# Substitutions in a minibinder against a *Nocardioides psychrotolerans* protein

The target was an unannotated protein from *Nocardioides psychrotolerans*, or possibly one domain of it.

Target sequence: MRFVIFVIDSDTNTGGPGEMAAIDAFNDKLRANGHWVMAFGMQKPGADSIQSPDEFYSGQWIIEAEDLDTAQALAAEGSKACNRRVELRAFL

Starting binder sequence: SEPDMTPEEVRQAMRELNRLLMMIGRGEKLSEEESALLHRTVDRLVAYAEARGIKTSEIGEEYLNAN

A model of the two together, with the target as the first chain:
């Protein structure tokens, strides 16, 4: 099953040193465990906020997982790696 | 050689992917045609990146920021 993990960002981004290395390590784990499909980042898109007028999607992971529980665990790992909130959606 | 895409075709594919993903993010249901397009577009971009030895993140940053 394919899922998308949306990364939520804001103008008060709390990213810090080592964030890129943590994201790279998460991406490597996704590849090693067969969960990787693709990912891409965005710089403040023109799309409307989902949750708040100050928030926007800054990137997405598209993953392969057996079930929702696995995808939710991966989303939590991604959230921790990038120090940002995420939203998980199934491709349906 | 296959699947081969021009820079404009890659940009178009990225725009279509973003549009469909934003529909999903808003909670909209995709039609069967839209779902098939989403899967096909992802597969084309993955194949494009793999054929060139580049990361898909490099495609997104370059083409989304070029506007």
């Amino acid at each position: 099953m394919r899922f998308v993990i949306f990364v939520i960002d804001s103008d008060t981004n709390t990213g810090g040193p080592g964030e890129m290395a943590a994201i790279d390590a998460f991406n490597d784990k996704l590849r090693a465990n067969g969960h990787w499909v693709m990912a891409f980042g965005m710089q403040k898109p023109g799309a409307d906020s989902i949750q708040s007028p100050d928030e926007f999607y800054s990137g997405q992971w598209i993953i392969e997982a057996e079930d929702l529980d696995t995808a939710q665990a991966l989303a939590a790992e991604g959230s921790k790696a990038c120090n940002r909130r995420v939203e998980l959606r199934a491709f349906l | 050689s296959e699947p081969d895409m021009t820079p404009e075709e890659v940009r178009q594919a990225m725009r279509e992917l973003n549009r469909l993903l934003m529909m999903i993010g808003r909670g909209e249901k995709l039609s069967e045609e839209e779902s098939a397009l989403l899967h096909r577009t992802v597969d084309r971009l993955v194949a494009y990146a793999e054929a060139r030895g580049i990361k898909t993140s490099e495609i997104g940053e370059e083409y989304l920021n070029a506007n």

All structures and binding outcomes described here were predicted by computer, and none was measured.

## Round 1: H39D and G60A

Together, H39D and G60A were predicted to be beneficial. In the binder's second helix, His39 had hydrogen-bonded to target Arg2 and touched target Phe91. Asp39 formed a salt bridge and a backbone hydrogen bond with that positively charged arginine. In the third helix, Ala60 added a methyl group against target Phe40, which glycine had only grazed. Either change could have helped, and both entered the working design.

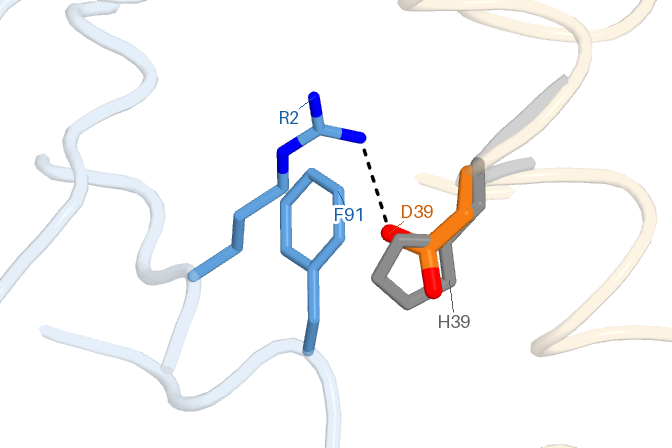
H39D near target Arg2 and Phe91, with the old side chain gray, the new one orange and target residues blue. Here and below, any dashes link polar atoms that lie close in one sampled model; some don't hold up in repeat predictions, and the text doesn't count them.

## Round 2: I24Y and L30Y

Predicted binding was weaker with I24Y and L30Y. In the binder's first helix, Tyr24 kept isoleucine's contact with target Arg89, reached Phe6 and hydrogen-bonded to the Ala90 backbone. Loop residue 30, previously unengaged, met target Leu92. However, binder Leu21 lost target Phe91, suggesting that the bulky rings disturbed the existing fit. Neither was kept.

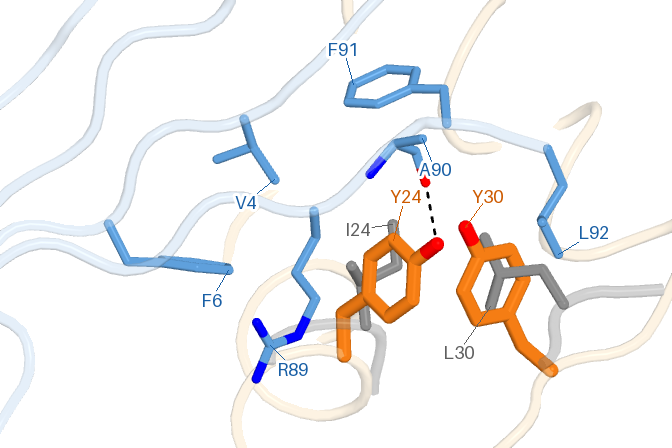
I24Y and L30Y with target Phe6, Arg89, Ala90 and Leu92 among the surrounding residues.

## Round 3: L45I

L45I was predicted to be neutral. Leu45, in the binder's second helix, had no steady target contact, whereas isoleucine touched target Met38. This extra hydrophobic contact apparently added little, and leucine stayed.

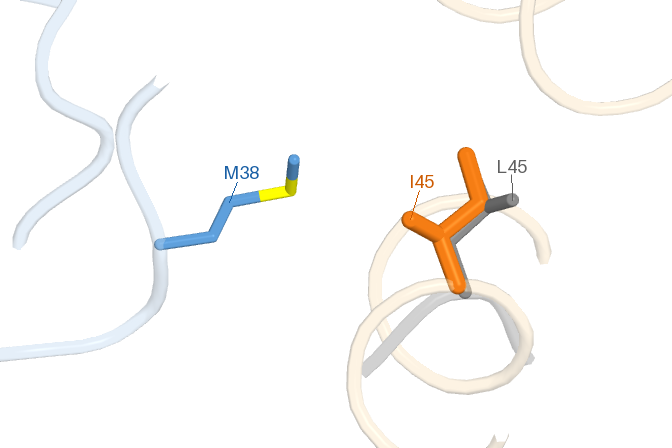
L45I beside target Met38.

## Round 4: Y48W

With Y48W, predicted binding was essentially unchanged. Neither aromatic side chain engaged the target from this position in the second helix, so the larger ring probably had nothing to offer the interface. The working design retained tyrosine.

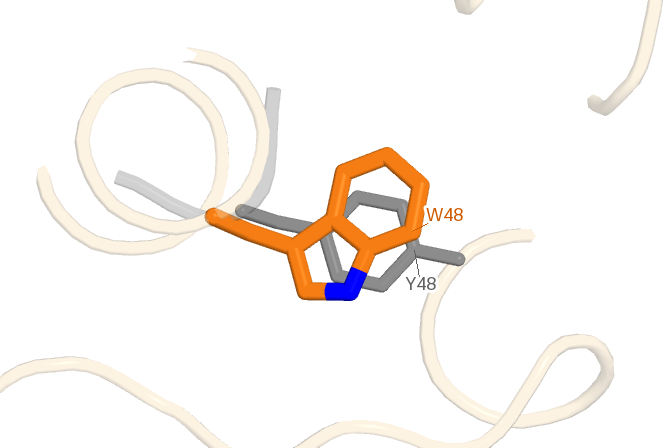
Y48W, with no target residue close enough to draw.

## Round 5: D43E and A60P

The pair D43E and A60P was predicted to be strongly deleterious. Binder Asp43 had formed a salt bridge with target Arg2, which the longer glutamate did not maintain despite its identical charge. Pro60 lost alanine's contact with target Phe40 and may have distorted the third helix, since proline cannot donate a backbone hydrogen bond. Binder Val42 and Val46 also lost contacts, and both substitutions were discarded.

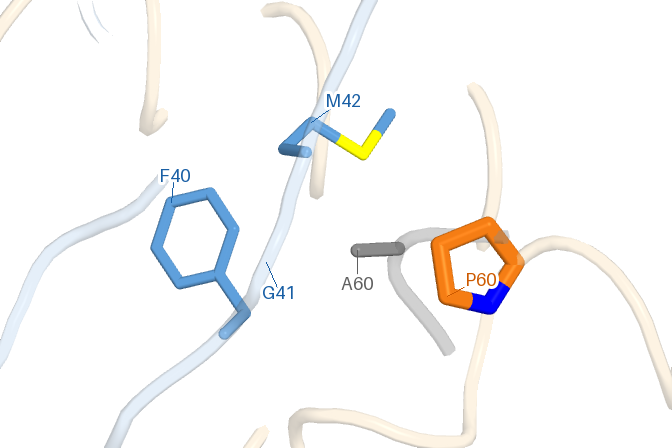
A60P near target Phe40, Gly41 and Met42.

## Round 6: I24Y, V46M and T56Q

Combining I24Y, V46M and T56Q made predicted binding much weaker. Tyr24 traded target Arg89 for Phe6, Phe91 and the Ala90 backbone. Met46 kept valine's contact with target Val37 but lost Met38, while Gln56 moved threonine's hydrogen bond from the target's Ala39 backbone to that of Val37. Binder Met22, Val42 and Leu64 each lost an aromatic partner, so the larger side chains may have shifted the helices. None was retained.

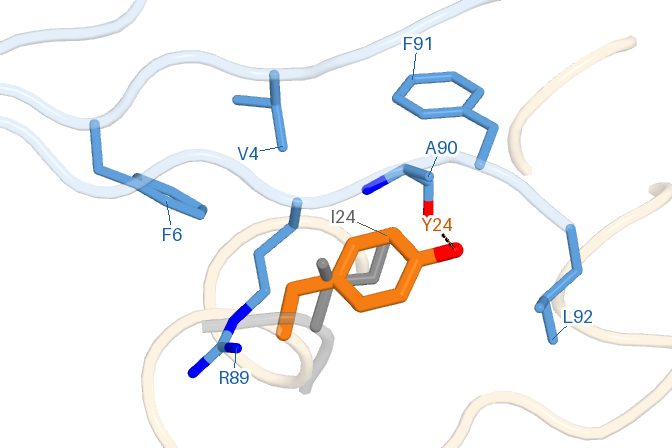
I24Y among target residues including Phe6, Arg89, Ala90 and Phe91.

## Round 7: K29V

K29V had no appreciable effect on predicted binding. This binder loop position made no steady target contact as either charged lysine or hydrophobic valine, which probably explained its tolerance. Lysine remained.

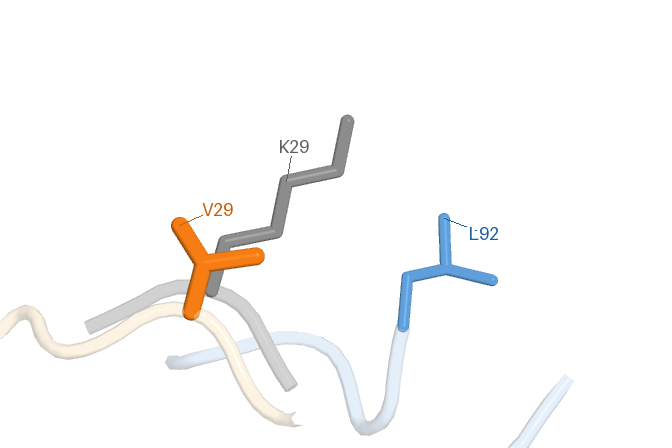
K29V with target Leu92.

## Round 8: N18H

Predicted binding grew stronger with N18H. Asn18, in the binder's first helix, had only brushed target Met42, whereas histidine rested against it. The flat ring plausibly offered the flexible methionine a better surface. Binder Leu21 also gained target Ile62, although binder Asn65 lost a hydrogen bond to the target's Gln43 backbone. His18 joined the working design.

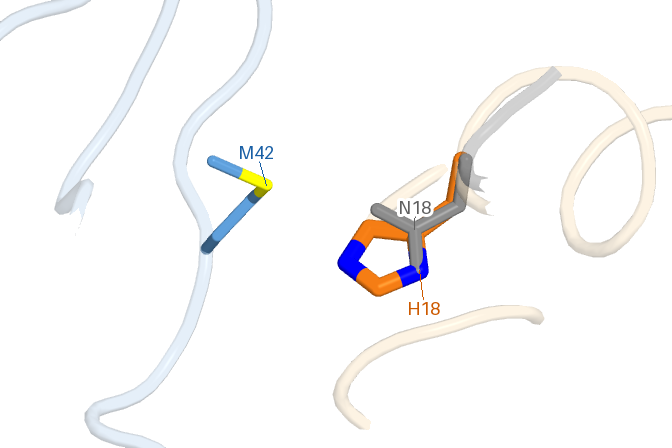
N18H beside target Met42.

## Round 9: S57Q

On its own, S57Q was predicted to be neutral. Ser57, in the binder's third helix, had lightly touched target Ala39 and Phe40. Gln57 lay against Ala39 and formed a backbone-to-backbone hydrogen bond with it. That bond needed no particular side chain and had also appeared in several designs with serine. The substitution was set aside.

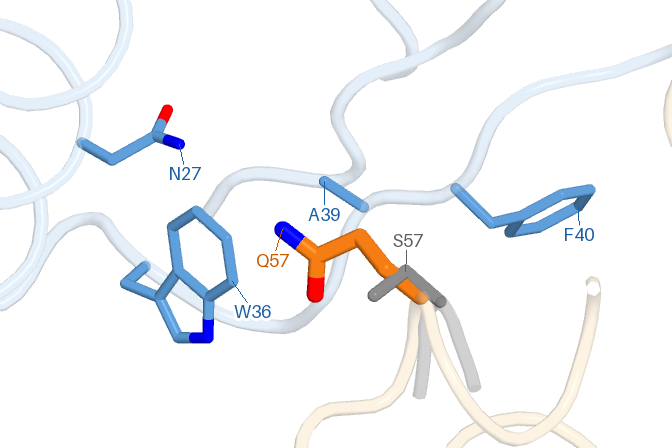
S57Q near target Asn27, Trp36, Ala39 and Phe40.

## Round 10: L21E and R26M

L21E with R26M was predicted to be deleterious. Binder Leu21 had nestled among target Val4, Phe6, Phe40, Gln60, Ile62 and Phe91. Glutamate retained only Phe6 and a hydrogen bond to Gln60, and a charge was probably costly in such hydrophobic surroundings. Met26 also gave up arginine's contact with target Ile50, so the loss could not be assigned to one position. Both were dropped.

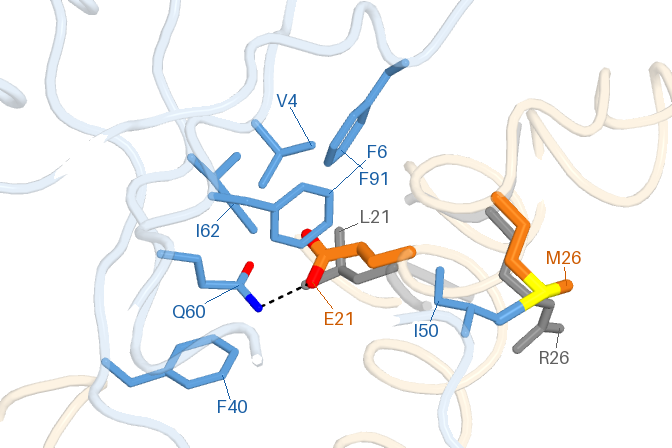
L21E and R26M with nearby target residues, including Phe6, Phe40, Ile50 and Gln60.

## Round 11: E32P and S57Q

Pairing E32P with S57Q left predicted binding about the same. Position 32, in the binder's second helix, had no steady target contact before or after, and Gln57 again engaged target Ala39. Proline thus seemed tolerable here, but the working design took neither substitution.

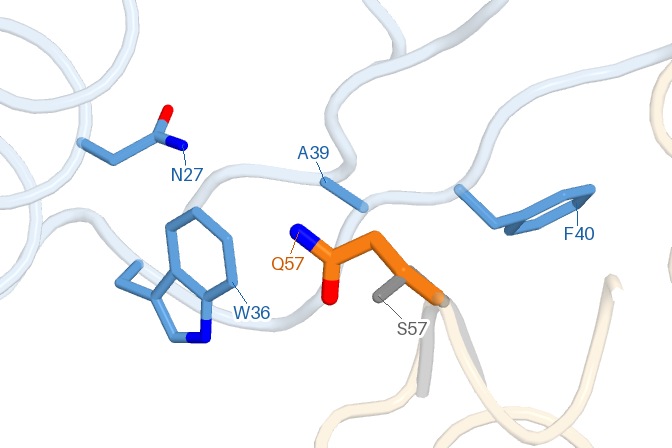
S57Q with target Asn27, Trp36, Ala39 and Phe40.

## Round 12: L17H, L21Q and L38V

Predicted binding weakened with L17H, L21Q and L38V. His17 preserved leucine's contacts with target Met38 and Phe40 and added a hydrogen bond to target Gln60, while the shorter Val38 still touched target Phe91. Gln21, however, held only Phe6 and Phe91 of leucine's pocket. As in round 10, a polar side chain there was a likely cause, though not an isolated one. All three leucines stayed.

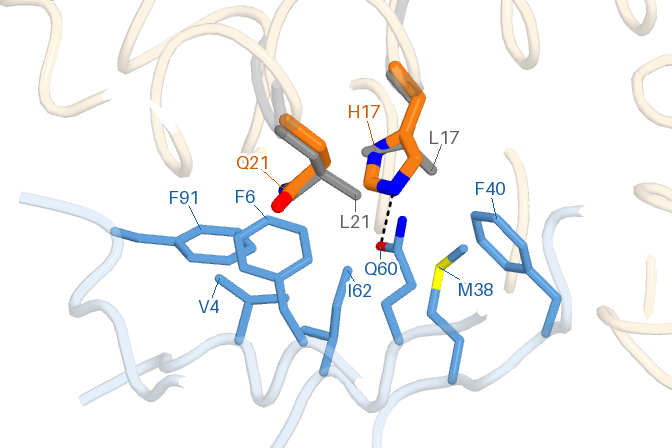
L21Q and L17H among target residues including Phe6, Met38, Phe40, Gln60 and Phe91.

## Round 13: G25Y

G25Y was predicted to be deleterious. Gly25, in the binder's first helix, had made a backbone hydrogen bond with target Tyr57. Tyrosine replaced this with side-chain contacts to target Phe6, Ile8 and Tyr57, but binder Leu21 lost target Ile62 and binder Met22 lost target Met42. The ring may have wedged the helix away from its partners, and glycine was retained.

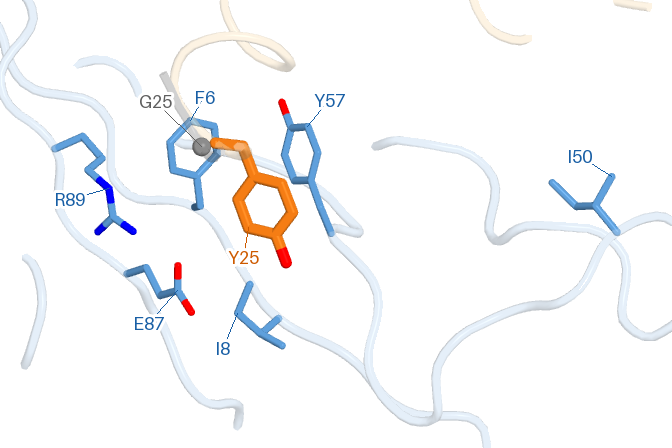
G25Y near target residues including Phe6, Ile8 and Tyr57.

## Round 14: E2L, P3A and S57Q

The combination of E2L, P3A and S57Q was predicted to be beneficial. Positions 2 and 3, in the binder's N-terminal loop, made no steady target contact before or after. Gln57 engaged target Ala39 just as in rounds 9 and 11, where predicted binding had not improved. The contacts therefore did not explain the gain. All three entered the working design.

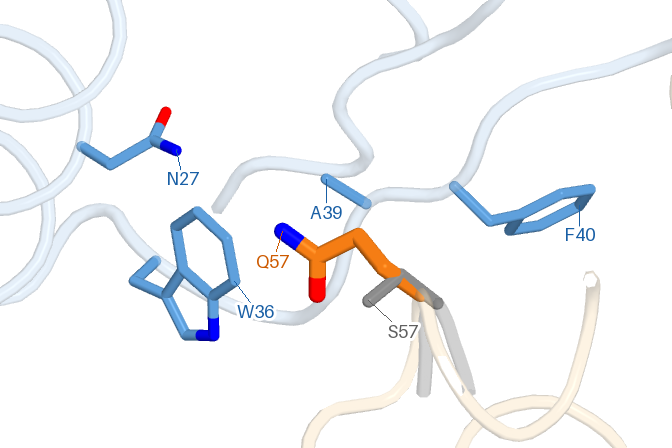
S57Q alongside target Asn27, Trp36, Ala39 and Phe40.

## Round 15: A60V and E61D

A60V and E61D together gave weaker predicted binding. Val60 still touched target Phe40, while the shorter Asp61 lost glutamate's faint contact with target Gln43. Binder Gln57 gained contacts, but binder Met14, His18 and Leu21 lost target Phe40, Met42 and Gln60, respectively. Branched valine may have been too bulky, and both new residues favor helices less than those they replaced. Neither was kept.

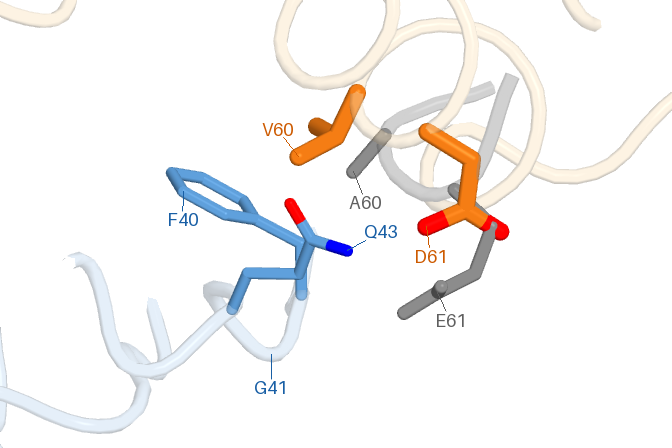
A60V and E61D near target Phe40, Gly41 and Gln43.

## Round 16: L38Q and L64A

Predicted binding was far weaker with L38Q and L64A. Gln38 still met target Phe91, but presented a polar amide to the ring. Ala64 lost leucine's contact with target Phe40, making a backbone hydrogen bond with target Gln43 instead, and binder Asn65 lost its hold on target Gly41 and Gln43. Reduced hydrophobic cover of the two phenylalanines was a plausible cause. The leucines remained.

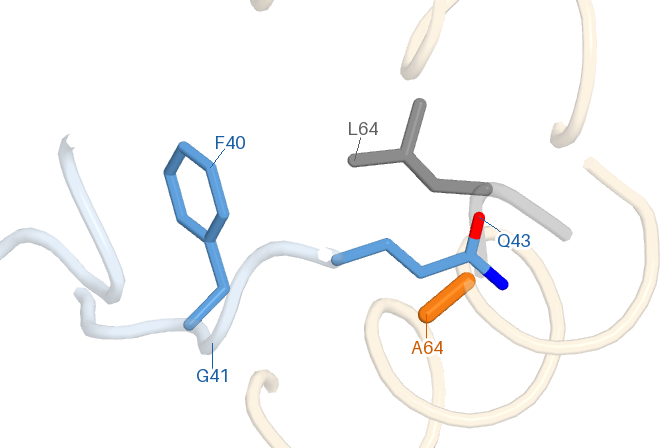
L64A near target Phe40, Gly41 and Gln43.

## Round 17: L21F, D43P and Q57I

L21F, D43P and Q57I were jointly predicted to be strongly deleterious. The binder could not be placed reliably on the target, so the new contacts were unknown. Phenylalanine may have overfilled Leu21's pocket, proline removed a charge that had paired with target Arg2, and isoleucine might have disturbed the approach to target Ala39. All were discarded.

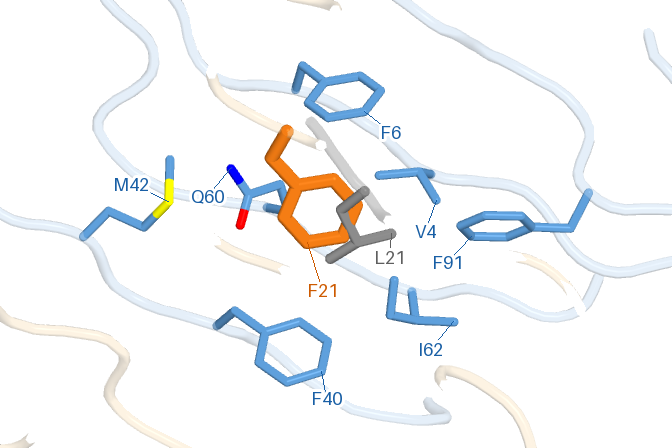
L21F with target residues including Val4, Phe6, Phe40 and Phe91.

## Round 18: M14F and D39N

With M14F and D39N, predicted binding declined. In the binder's first helix, Phe14 kept methionine's contact with target Phe40 and added target Met38. Uncharged Asn39 could hydrogen-bond to target Arg2 but lacked aspartate's salt bridge. The missing charge was a reasonable suspect, although the added ring could also have contributed. The working design was unchanged.

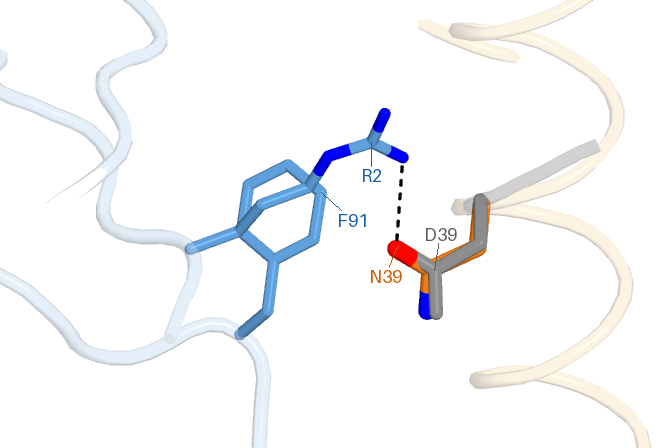
D39N near target Arg2 and Phe91.

## Round 19: L30F, D39E and D43N

Taken together, L30F, D39E and D43N were predicted to be neutral. Phe30 reached target Leu92 from a previously unengaged loop position. Glu39 preserved the salt bridge with target Arg2 and touched target Phe91, while Asn43 exchanged aspartate's salt bridge for a hydrogen bond to Arg2. An acid at position 39 may have sufficed, or gains may have offset losses. None was carried forward.

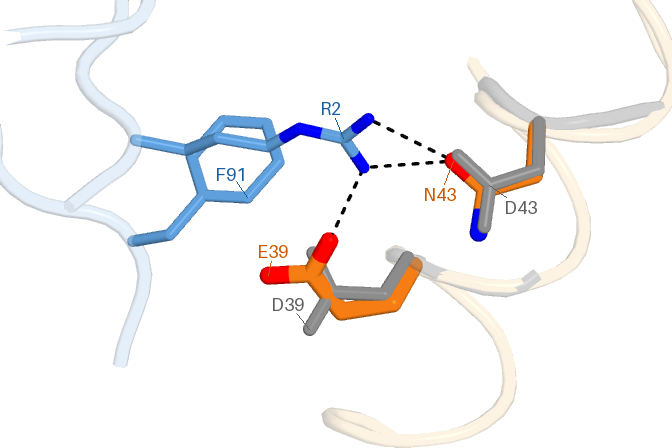
D39E and D43N near target Arg2 and Phe91.

## The resulting design

The best design came from round 14 and carried E2L, P3A, N18H, H39D, S57Q and G60A. Its interface was modelled with confidence, and its predicted binding was far stronger than that of the starting binder.

Final binder sequence: SLADMTPEEVRQAMRELHRLLMMIGRGEKLSEEESALLDRTVDRLVAYAEARGIKTQEIAEEYLNAN

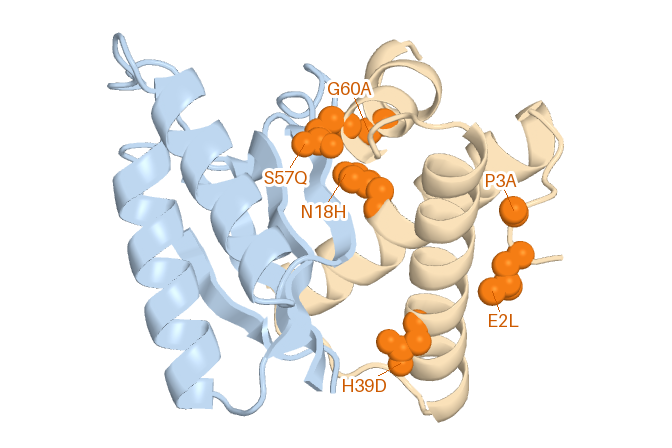
The final complex, with the target pale blue, the binder pale orange and side chains that differ from the start as orange spheres.

## What the predictions favored

The predictions favored hydrophobic cover of the target's strands, centered on binder Leu21 amid target Val4, Phe6, Phe40, Ile62 and Phe91. Binder Met14, Leu17, Ala60 and Leu64 covered target Phe40, while binder Leu38, Val42 and Val46 covered the patch formed by target Phe91, Met38 and Val37.

Around this core, they favored histidine at binder position 18 against target Met42 and negative charge facing target Arg2, particularly from position 39, supported by Asp43. Binder Thr56, Gln57 and Asn65 hydrogen-bonded to the target backbone at Ala39 and Gly41, and small residues suited binder positions 25 and 60.

Tyrosine at binder position 25 was disfavored on its own. Other choices to avoid were seen only in combination, making them less certain: polar or aromatic replacements for Leu21, tyrosine at 24, proline at 43 or 60, valine at 60, loss of the charge at 39, and loss of the leucines at 38 and 64. Added contacts often brought no predicted benefit, especially when established ones were lost.